# Reading a nanobody interface through its mutants

An exposed tryptophan is the landmark of this site. It sits in a loop beside a proline, offering a flat, greasy surface to any binder that can lay a ring against it. Around it the ground is mixed: helices carrying acidic and small polar residues, a strand lined with small apolar side chains, and a basic patch at the far edge. The protein is a DNA/pantothenate metabolism flavoprotein C-terminal domain-containing protein from Gemmataceae, and the binder is a nanobody.

The structures and the binding effects described here were all computed, not measured, and any of them could be wrong.

Target sequence: MNFLITAGNTQTPIDRVRCITNTFAGRTGAPIARTAWGRGHTVTFVTSNPDALLEFGLNPRSPGERFSVLSYQTFDELTSILHNQLRVAAFDVVCHSATVSDFLAAGTFTPNAGTFFNARTGEWESGTRTPTLTEQQAGKIRSAEPELWVRLVRAPKLVDRIRHPWGFTGVLVKFELEVDLTEQELVNAAEASRTQSGADVIVANTLDGAAHWAYLGPVAGRYERATRREIPDRLVLALEDLYLKRTRDG

Starting nanobody sequence: QVQLQESGGGLVQAGGSLRVSCAASGRIFFGLTTAWFRQAPGKEREFLAAMSLADIERYGDSVRGRFTISRDYAKNSVDLQLDGLRPEDTAVYYCAAGLVKGGWNDPDEYAYWGQGTQVTVSS

Predicted complex (target, then binder):
């Protein structure tokens, strides 16, 4: 099979020189890519952290025959690479394991004259007038500005674009992390999340459990708990079975 | 090969409105940031608006509050609604697309350009 696997995390540019990023490097995708390739599949690995492959015995500069590495840093780069790959090549499986930042920069602002943020009250103040800010142009950050405010907006879910409008018809795998759920609540949320995105399989975790286990499903109509070490093998075998079923039944 | 085509230009009276559209070959608006620029005779290209791949809107200072960028997935187009038009808005309006690395207002970050559509605002 031809696998397209996204991994890592996105950076959020503020301007041409600065960005916001999280501290987590998406590490789930690298072992899946290694396992798929080791089973004889062709892999296109799209990652913000190519060096994650080193832990699994792959040189990111020369990983092997039928193993390609594409690098990204931002949401827009990941989106562009993913869309272009799906347009120009035939993939059997998409594993979207990349962690897209929850928020994206939607502007950099400075307070206008007479407007300030009062840290003691938590309020914007501008005398009797409505507080106002001016958006700074991306190419020019004035060095004399005493304060810079960044508007962050919630990022869209790339996984929701893969089926429609991008038109991918192969096997789609979604990855989900939840907080403060029981294992039964996690499975219920995973099934709802999978259906919403048109995914065939989901790998779901809680924050507390993520180092040790995940739920994988549906496999034969069920969700299975597996150890973190087992997930790459379990997932790839499930995807092989699902692909064979579709080619036989289609 | 990406090809962009603008439409919807024309003559309008001051205070009027106009909608310009950018159509693209393929599914460009799912893979590239799209922006609108304009150029009046003897002037440099001016940034008007951009729509990122996350649907984040950015506006140039001269048009903020008057112009609105939008994406139409069904028509595969990116449109610019021009409201409160003034004679100084008279220019050729260009659609552009590219993979932008933080310089959303920089023409050099856009690899693909349309032929332009003329907008003329009479007093």
């Amino acid at each position: 099979m031809n696998f397209l696997i996204t991994a890592g995390n996105t950076q959020t540019p503020i301007d041409r020189v600065r960005c916001i990023t999280n501290t987590f490097a998406g590490r789930t995708g690298a072992p899946i890519a290694r396992t798929a390739w080791g089973r004889g599949h062709t892999v296109t690995f799209v990652t913000s952290n190519p060096d994650a492959l080193l832990e699994f015995g792959l040189n990111p500069r020369s990983p092997g025959e039928r193993f390609s590495v594409l690098s990204y840093q931002t949401f827009d780069e990941l989106t562009s690479i993913l869309h272009n790959q799906l347009r120009v090549a035939a993939f059997d499986v998409v594993c979207h394991s990349a962690t897209v930042s929850d928020f994206l920069a939607a502007g950099t602002f400075t307070p206008n004259a007479g407007t300030f943020f009062n840290a003691r009250t938590g309020e914007w103040e501008s005398g009797t007038r409505t507080p106002t800010l001016t958006e700074q142009q991306a190419g020019k950050i004035r060095s004399a500005e005493p304060e810079l405010w960044v508007r962050l907006v919630r990022a869209p879910k790339l996984v929701d674009r893969i089926r429609h409008p991008w038109g991918f018809t192969g096997v789609l795998v979604k990855f989900e992390l939840e907080v403060d759920l029981t294992e039964q609540e996690l499975v219920n949320a995973a099934e709802a999340s999978r259906t919403q995105s048109g995914a065939d399989v989901i790998v779901a975790n809680t924050l507390d459990g993520a180092a040790h286990w995940a739920y994988l499903g549906p496999v034969a109509g069920r969700y299975e708990r597996a150890t973190r070490r087992e997930i790459p093998d379990r997932l790839v075998l499930a995807l092989e079975d699902l692909y064979l079923k579709r080619t036989r039944d289609g | 090969q990406v090809q962009l085509q603008e439409s919807g230009g024309g003559l309008v009276q001051a205070g009027g409105s106009l909608r310009v559209s950018c159509a693209a070959s393929g599914r460009i608006f799912f893979g590239l940031t799209t922006a609108w620029f304009r150029q009046a005779p003897g002037k440099e290209r001016e940034f008007l608006a951009a729509m990122s791949l996350a649907d984040i809107e950015r506006y140039g200072d001269s048009v903020r509050g008057r112009f609105t960028i939008s994406r139409d997935y069904a028509k595969n187009s990116v449109d610019l609604q021009l409201d409160g038009l003034r004679p100084e808005d008279t220019a050729v309006y260009y659609c552009a697309a590219g993979l932008v690395k933080g310089g959303w207002n920089d023409p050099d970050e856009y690899a693909y350009w349309g032929q332009g559509t003329q907008v003329t605002v009479s007093s």

Numbering runs sequentially along each chain and does not follow an antibody scheme.

In the starting model, the binder's Phe30 (CDR1) packed on the target's His83, Pro165 and Trp166. In CDR2, Leu53 lay on Asp76 and Thr79, Ile56 sat against Leu104, Ala106 and Val153, and Arg58 formed a salt bridge with Glu135. CDR3 reached towards Glu77, Arg16 and Ala138. Each mutant below was built on the current lead, the best design up to that point.

## 1. K101R, G102L, W104Y

All three replacements were in CDR3. Lys101 had made a salt bridge with the target's Glu77, Gly102 had only grazed Arg16 and Ala138, and Trp104 had packed on Ala138.

The interface with the target after K101R, G102L and W104Y was predicted to be plausibly more stable, a plain improvement. Arg101 gave up the salt bridge but hydrogen-bonded to Gln73 and packed on Thr74. Leu102 settled against Pro13, Asp15, Arg16 and Ala138, while Tyr104 held no steady contact. The binder's Asp106 also lost its salt bridge with Arg16. Leucine probably helped by supplying apolar surface that glycine lacks, though the three changes were not separated. All three were carried forward.

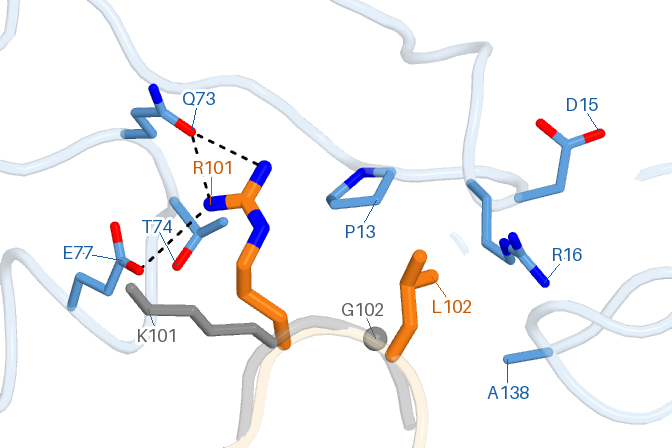
Close-up of K101R and G102L, with the old side chains in gray, the new ones in orange and the target's Pro13, Asp15, Arg16, Gln73, Thr74, Glu77 and Ala138 in blue. The close-ups each come from a single predicted structure, whose polar contacts are dashed; a bond that most other predictions lack is treated as absent in the text.

## 2. D55E, R58Y

Both replacements fell in CDR2. In the current lead, Asp55 formed a salt bridge with the target's Arg161, and Arg58 packed on Ala106.

After D55E and R58Y, the binder was predicted to bind about as before. Glu55 kept only a glancing contact with Arg161, and Tyr58 came just within reach of Ala105, Ala106 and Glu135. Glutamate keeps the negative charge but is longer, which may be why the salt bridge did not hold; its loss was apparently affordable in this pairing. The current lead stayed unchanged.

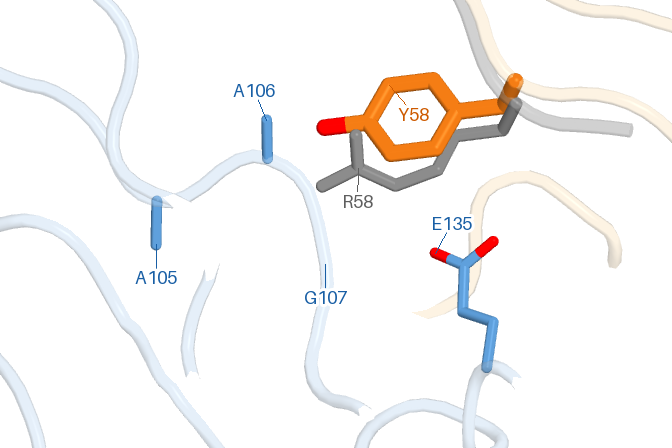
Close-up of R58Y, with the target's Ala105, Ala106, Gly107 and Glu135.

## 3. F30Y, D55E

Phe30, in CDR1, packed on the target's His83, Pro165 and Trp166. Asp55, in CDR2, again started from its salt bridge with Arg161.

The predicted binding outcome for F30Y and D55E, with the current lead as the point of comparison, was a wash. Tyr30 packed on the same three target residues, while Glu55 made no steady contact. Tyrosine keeps the aromatic ring, which is probably what this greasy corner responds to. Neither replacement was kept.

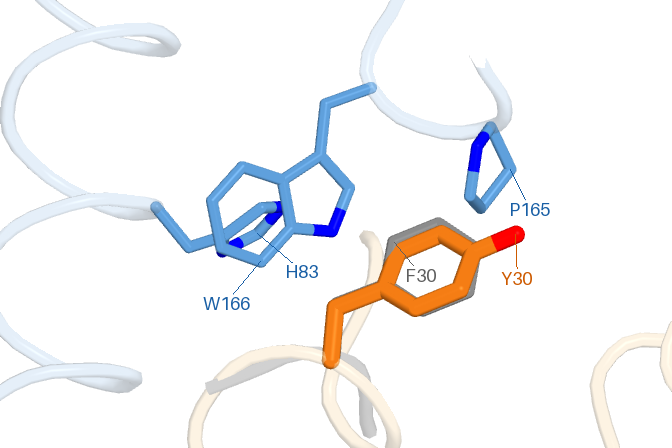
Close-up of F30Y, with the target's His83, Pro165 and Trp166.

## 4. L53G, R58Y

This mutant changed two CDR2 positions. Leu53 packed on the target's Asp76, Thr79 and Ser80, and its backbone hydrogen-bonded to Arg161. Arg58 packed on Ala106.

The interface with the target after L53G and R58Y was predicted to be plausibly as stable as before. Gly53 made a backbone hydrogen bond to Asp76 instead. The side chain of Tyr58 hydrogen-bonded to the backbone of Ala105 and still packed on Ala106. Elsewhere, Arg101 gained packing on Glu77, but Gly31 lost its backbone hydrogen bond to Ser80 and Leu99 came away from Asp76 and Glu77. Tyrosine's polar hydroxyl and ring may have offset the missing leucine side chain. The current lead remained as it was.

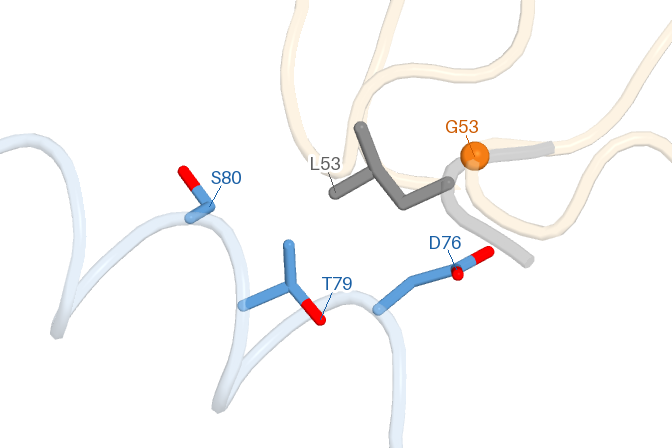
Close-up of L53G, with the target's Asp76, Thr79 and Ser80.

## 5. F30Y, A111D

Phe30 was replaced again, this time alongside Ala111 in CDR3. Phe30 packed on the target's His83, Pro165 and Trp166; Ala111 had no steady target contact.

After F30Y and A111D, the binder was predicted to bind as before. Tyr30 kept all three packing partners, and Asp111 touched nothing steadily. With the ring retained and the other position away from the target, an unchanged result is unsurprising. Neither replacement entered the current lead.

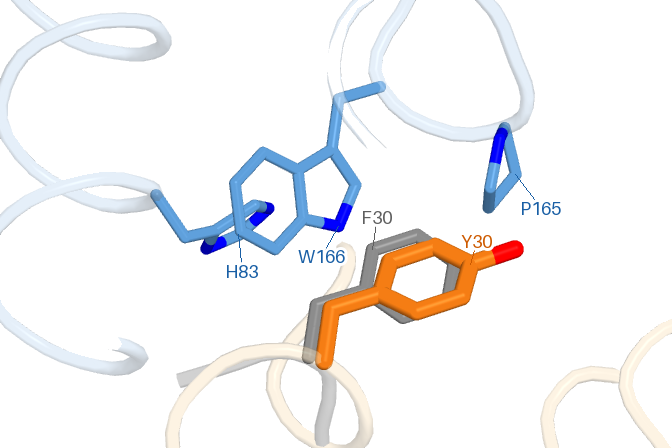
Close-up of F30Y, with the target's His83, Pro165 and Trp166.

## 6. L32N, L53Y

Leu32, in CDR1, came only fleetingly near the target's Ser80. Leu53, in CDR2, packed on Asp76, Thr79 and Ser80, with its backbone hydrogen-bonded to Arg161.

The predicted binding outcome for L32N and L53Y, with the current lead as the point of comparison, was a loss. Asn32 had no steady contact. Tyr53 packed on Thr79 and hydrogen-bonded to Arg161, but no longer covered Asp76 or Ser80. Nearby, Phe30 left Pro165, Gly31 lost its backbone hydrogen bond to Ser80, and Ala54 left Phe75. Tyrosine's extra bulk may have unsettled the neighboring contacts, but L32N could have contributed. Both were dropped.

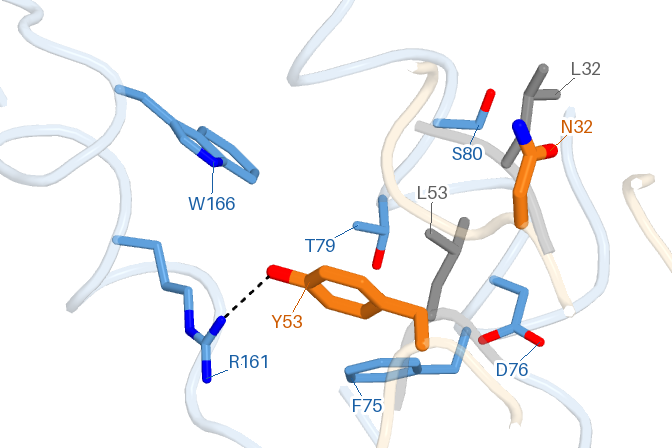
Close-up of L53Y and L32N, with the target's Phe75, Asp76, Thr79, Ser80, Arg161 and Trp166.

## 7. V100F, L102W

In CDR3, Val100 made slight contact with the target's Asp76, and Leu102 packed on Pro13, Asp15, Arg16 and Ala138.

The interface with the target after V100F and L102W was predicted to be plausibly as stable as before. Phe100 found no steady partner. Trp102 held on to Arg16 and Ala138 but not Pro13 or Asp15. Leu53 gained a backbone hydrogen bond to Asp76, and Arg101 packed on Glu77. Tryptophan is also large and mostly apolar, so it can plausibly stand in for leucine. The current lead kept Val100 and Leu102.

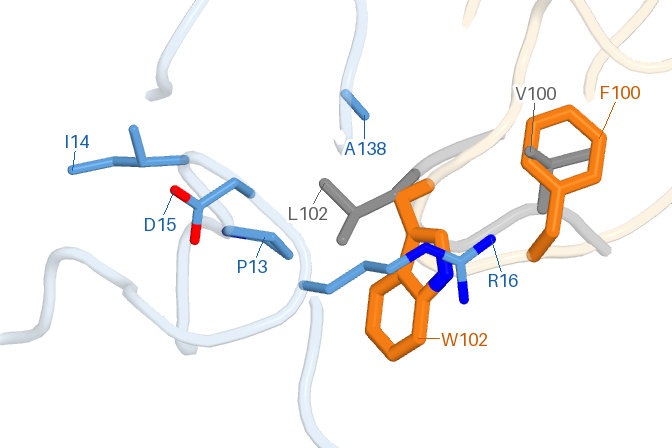
Close-up of L102W and V100F, with the target's Pro13, Ile14, Asp15, Arg16 and Ala138.

## 8. R27F, L102K

Arg27, in CDR1, lightly touched the target's His83. Leu102, in CDR3, packed on Pro13, Asp15, Arg16 and Ala138.

After R27F and L102K, the binder was predicted to bind more loosely, by a plain margin. Phe27 gained packing on Arg87, but Lys102 kept only a marginal contact with Arg16. Arg101 lost both its hydrogen bond to Gln73 and its packing on Thr74. Lysine puts a positive charge near the target's own arginine, a likely handicap, although the two replacements were not tested apart. Neither was retained.

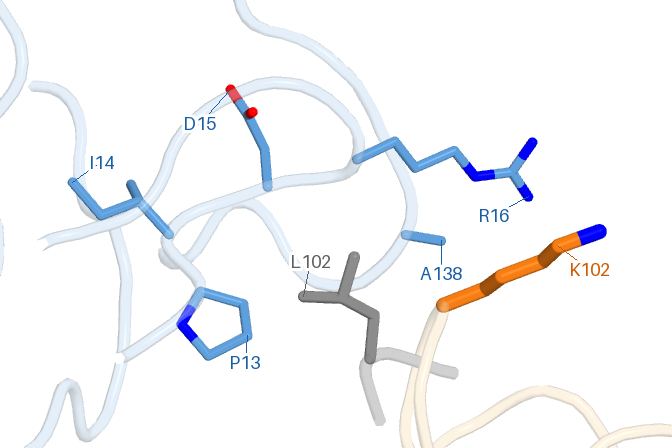
Close-up of L102K, with the target's Pro13, Ile14, Asp15, Arg16 and Ala138.

## 9. R27G, I56T, Y104L

Arg27 lightly touched the target's His83. In CDR2, Ile56 packed on Leu104, Ala106 and Val153. Tyr104, in CDR3, had no steady contact.

The predicted binding outcome for R27G, I56T and Y104L, with the current lead as the point of comparison, was a loss. Gly27 and Leu104 of the binder made no steady contact, and Thr56 only skimmed Val153. Phe30 gained a backbone hydrogen bond to His83, as did Asn105 to Gln137, but Phe30 left Pro165, Leu102 left Pro13, and Arg64 lost its salt bridge with Glu135. Threonine is smaller and more polar than isoleucine, a probable poor match for an apolar strand. The current lead was unchanged.

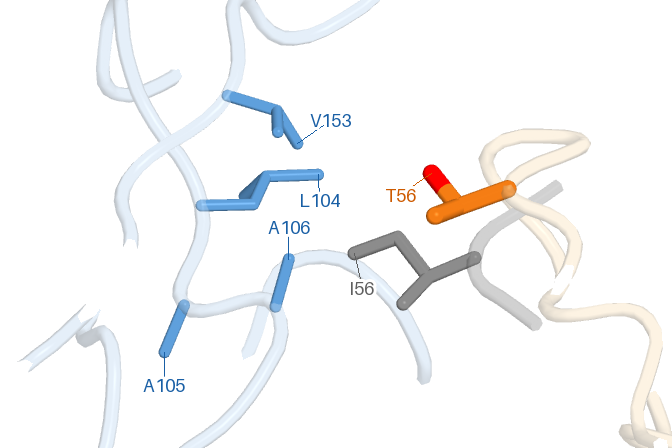
Close-up of I56T, with the target's Leu104, Ala105, Ala106 and Val153.

## 10. G31A, Y104W

Gly31, in CDR1, made a backbone hydrogen bond to the target's Ser80. Tyr104, in CDR3, had no steady contact.

The interface with the target after G31A and Y104W was predicted to be plausibly as stable as before. Ala31 preserved the backbone hydrogen bond, and Trp104 came only marginally close to Ala138. Arg101 lost its packing on Thr74. Alanine adds just a methyl group, probably small enough to fit here. Gly31 and Tyr104 stayed in the current lead.

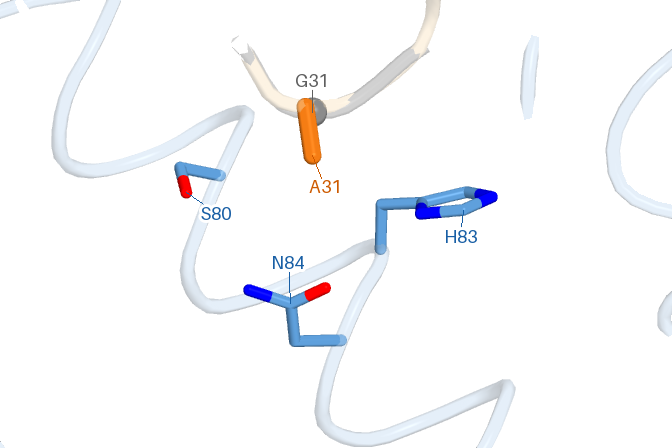
Close-up of G31A, with the target's Ser80, His83 and Asn84.

## 11. R27G, L53A

Arg27 lightly touched the target's His83. Leu53 packed on Asp76, Thr79 and Ser80, and its backbone hydrogen-bonded to Arg161.

After R27G and L53A, the binder was predicted to bind as before. Gly27 had no steady contact. Ala53 kept the backbone hydrogen bond to Arg161 but lost the packing. Gly31's backbone hydrogen bond to Ser80 and Arg64's salt bridge with Glu135 also disappeared. The contacts alone would suggest a poorer binder, so they do not explain this result. Neither change was carried forward.

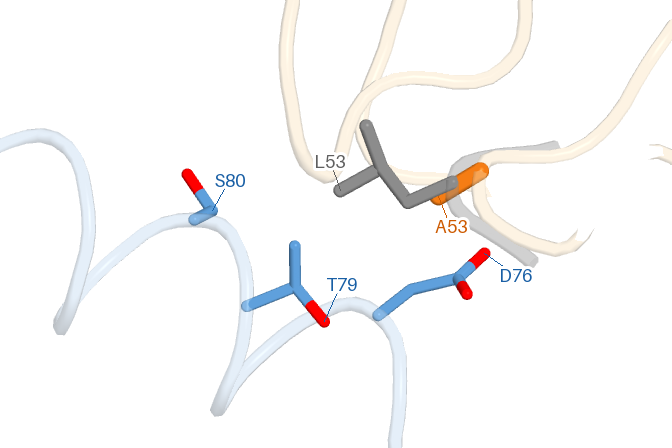
Close-up of L53A, with the target's Asp76, Thr79 and Ser80.

## 12. F30Y, T34M

Both positions are in CDR1. Phe30 packed on the target's His83, Pro165 and Trp166, while Thr34 made no steady contact.

The predicted binding outcome for F30Y and T34M, with the current lead as the point of comparison, was a gain of plain size. Tyr30 kept its three partners, and Met34 still touched nothing steadily. Arg27 now packed on Arg87, although their like charges sit close together, which should not help in itself. F30Y had been neutral in two other pairings, so T34M or the combination may matter, but the contacts do not show how. Both replacements joined the current lead.

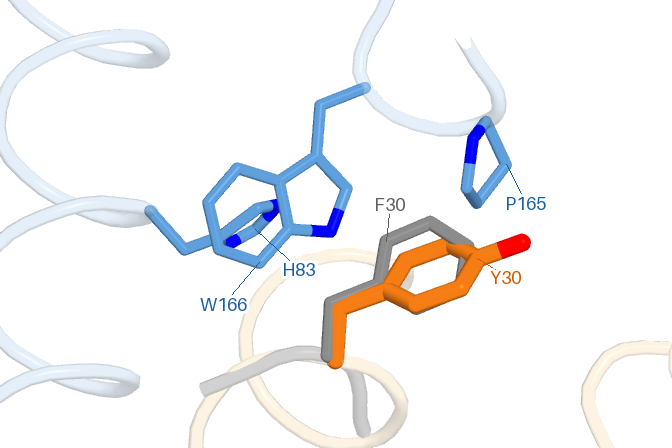
Close-up of F30Y, with the target's His83, Pro165 and Trp166.

## 13. G31Y, L102S

Gly31 made its backbone hydrogen bond to the target's Ser80. Leu102 packed on Pro13, Asp15, Arg16 and Ala138.

The interface with the target after G31Y and L102S was predicted to be plausibly much less stable. Tyr31 kept the backbone hydrogen bond and packed on His83 and Trp166, but Tyr30 shifted from His83 to Asn84 and Arg27 left Arg87. Ser102 had only faint contact with leucine's former partners, despite a new backbone hydrogen bond from Leu53 to Asp76. Serine is small and polar, so it probably could not replace leucine's apolar cover; the share owed to G31Y is unknown. Both were rejected.

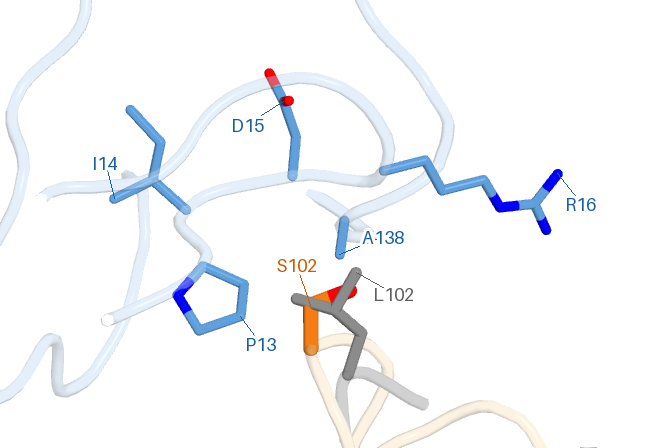
Close-up of L102S, with the target's Pro13, Ile14, Asp15, Arg16 and Ala138.

## 14. G26L, R27V, G31V

This mutant changed three CDR1 residues. Gly26 grazed the target's His83, Arg27 packed on Arg87 with like charges close together, and Gly31 made a backbone hydrogen bond to Ser80.

After G26L, R27V and G31V, the binder was predicted to bind far more loosely. Leu26 still only grazed His83, and Val27 packed on Arg87. Val31 packed on Ser80 and His83 but lost the backbone hydrogen bond. Tyr30 came off His83 and Trp166, and Ala54 came off Phe75. The added bulk in CDR1 may have pushed Tyr30 out of place, though no single replacement can be blamed. The current lead stood.

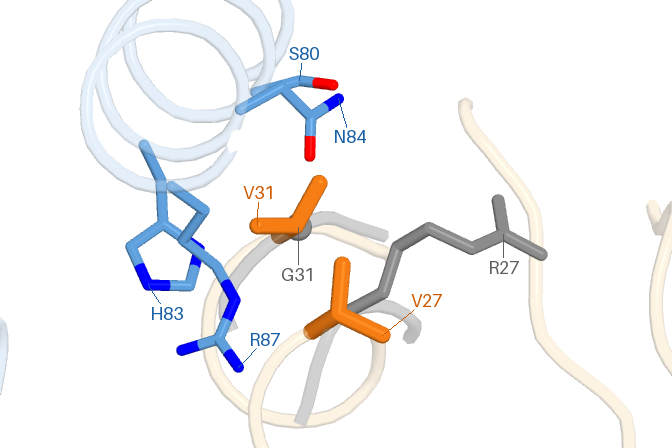
Close-up of G31V and R27V, with the target's Ser80, His83, Asn84 and Arg87.

## 15. R27L, L53R, R101H

Arg27 packed on the target's Arg87. Leu53 packed on Asp76 and Thr79, with its backbone hydrogen-bonded to Arg161. Arg101 packed on Pro13 and Thr74, hydrogen-bonded to Gln73 and formed a salt bridge with Glu77.

The predicted binding outcome for R27L, L53R and R101H, with the current lead as the point of comparison, was a large loss. The model placed none of the three new side chains reliably, so no new contacts can be described. Histidine usually carries less positive charge than arginine and would be a weaker partner for Glu77, but the changes were not separated. None was adopted.

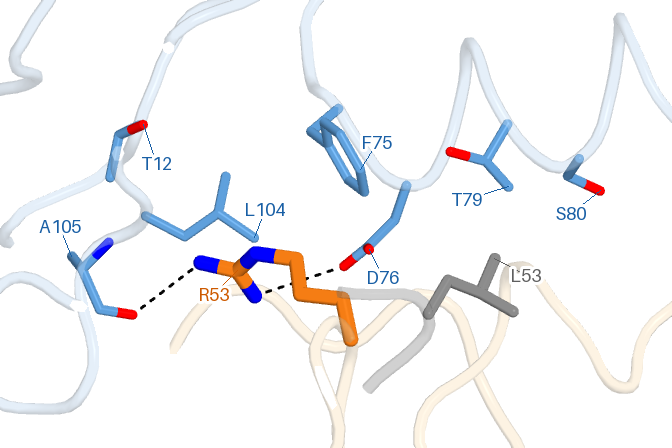
Close-up of L53R, with the target's Thr12, Phe75, Asp76, Thr79, Ser80, Leu104 and Ala105.

## The final design

The best design overall was the mutant from trial 12, which carries F30Y, T34M, K101R, G102L and W104Y. It was predicted to bind far better than the starting nanobody, with moderate confidence in the modelled interface.

Final nanobody sequence: QVQLQESGGGLVQAGGSLRVSCAASGRIFYGLTMAWFRQAPGKEREFLAAMSLADIERYGDSVRGRFTISRDYAKNSVDLQLDGLRPEDTAVYYCAAGLVRLGYNDPDEYAYWGQGTQVTVSS

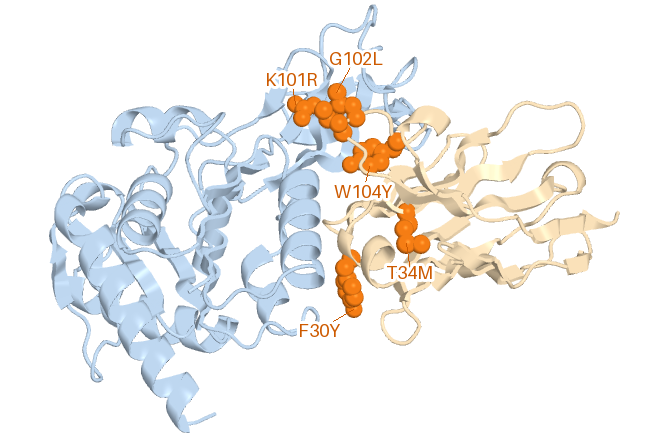
The whole final complex, with the target in pale blue, the binder in pale orange and the side chains that differ from the start as orange spheres.

## What this target wants from a binder

The predictions favor an aromatic ring at position 30, against the target's His83, Pro165 and Trp166; phenylalanine and tyrosine served about equally. Beside it, position 31 seems to want a small residue. Alanine was tolerated, whereas tyrosine and valine appeared only in mutants with large predicted losses, always in company.

Position 102 favors a large apolar side chain over Pro13, Arg16 and Ala138. Leucine and tryptophan both worked, while lysine and serine came with losses. Arginine at 101 suits the neighborhood of Gln73 and Glu77, and histidine there is a doubtful choice. At 56, an apolar residue such as isoleucine fits Leu104, Ala106 and Val153; threonine looked poorer, though only in a triple mutant.

Other positions were more forgiving. Position 53 accepted glycine and alanine, so leucine's packing is not strictly required, but tyrosine and arginine there accompanied losses. Glutamate at 55 and tyrosine at 58 were neutral wherever they appeared, so the salt bridges native to those positions seem dispensable. Position 27 is unresolved: glycine was neutral in one mutant and part of a loss in another, and larger apolar residues appeared only in losing combinations. Methionine at 34 belongs to the best design, for reasons the contacts leave open.

What the predictions advise against is bulk crowded around position 31, and small polar or positively charged side chains where the target offers the apolar cover of Pro13 and Ala138 beside Arg16.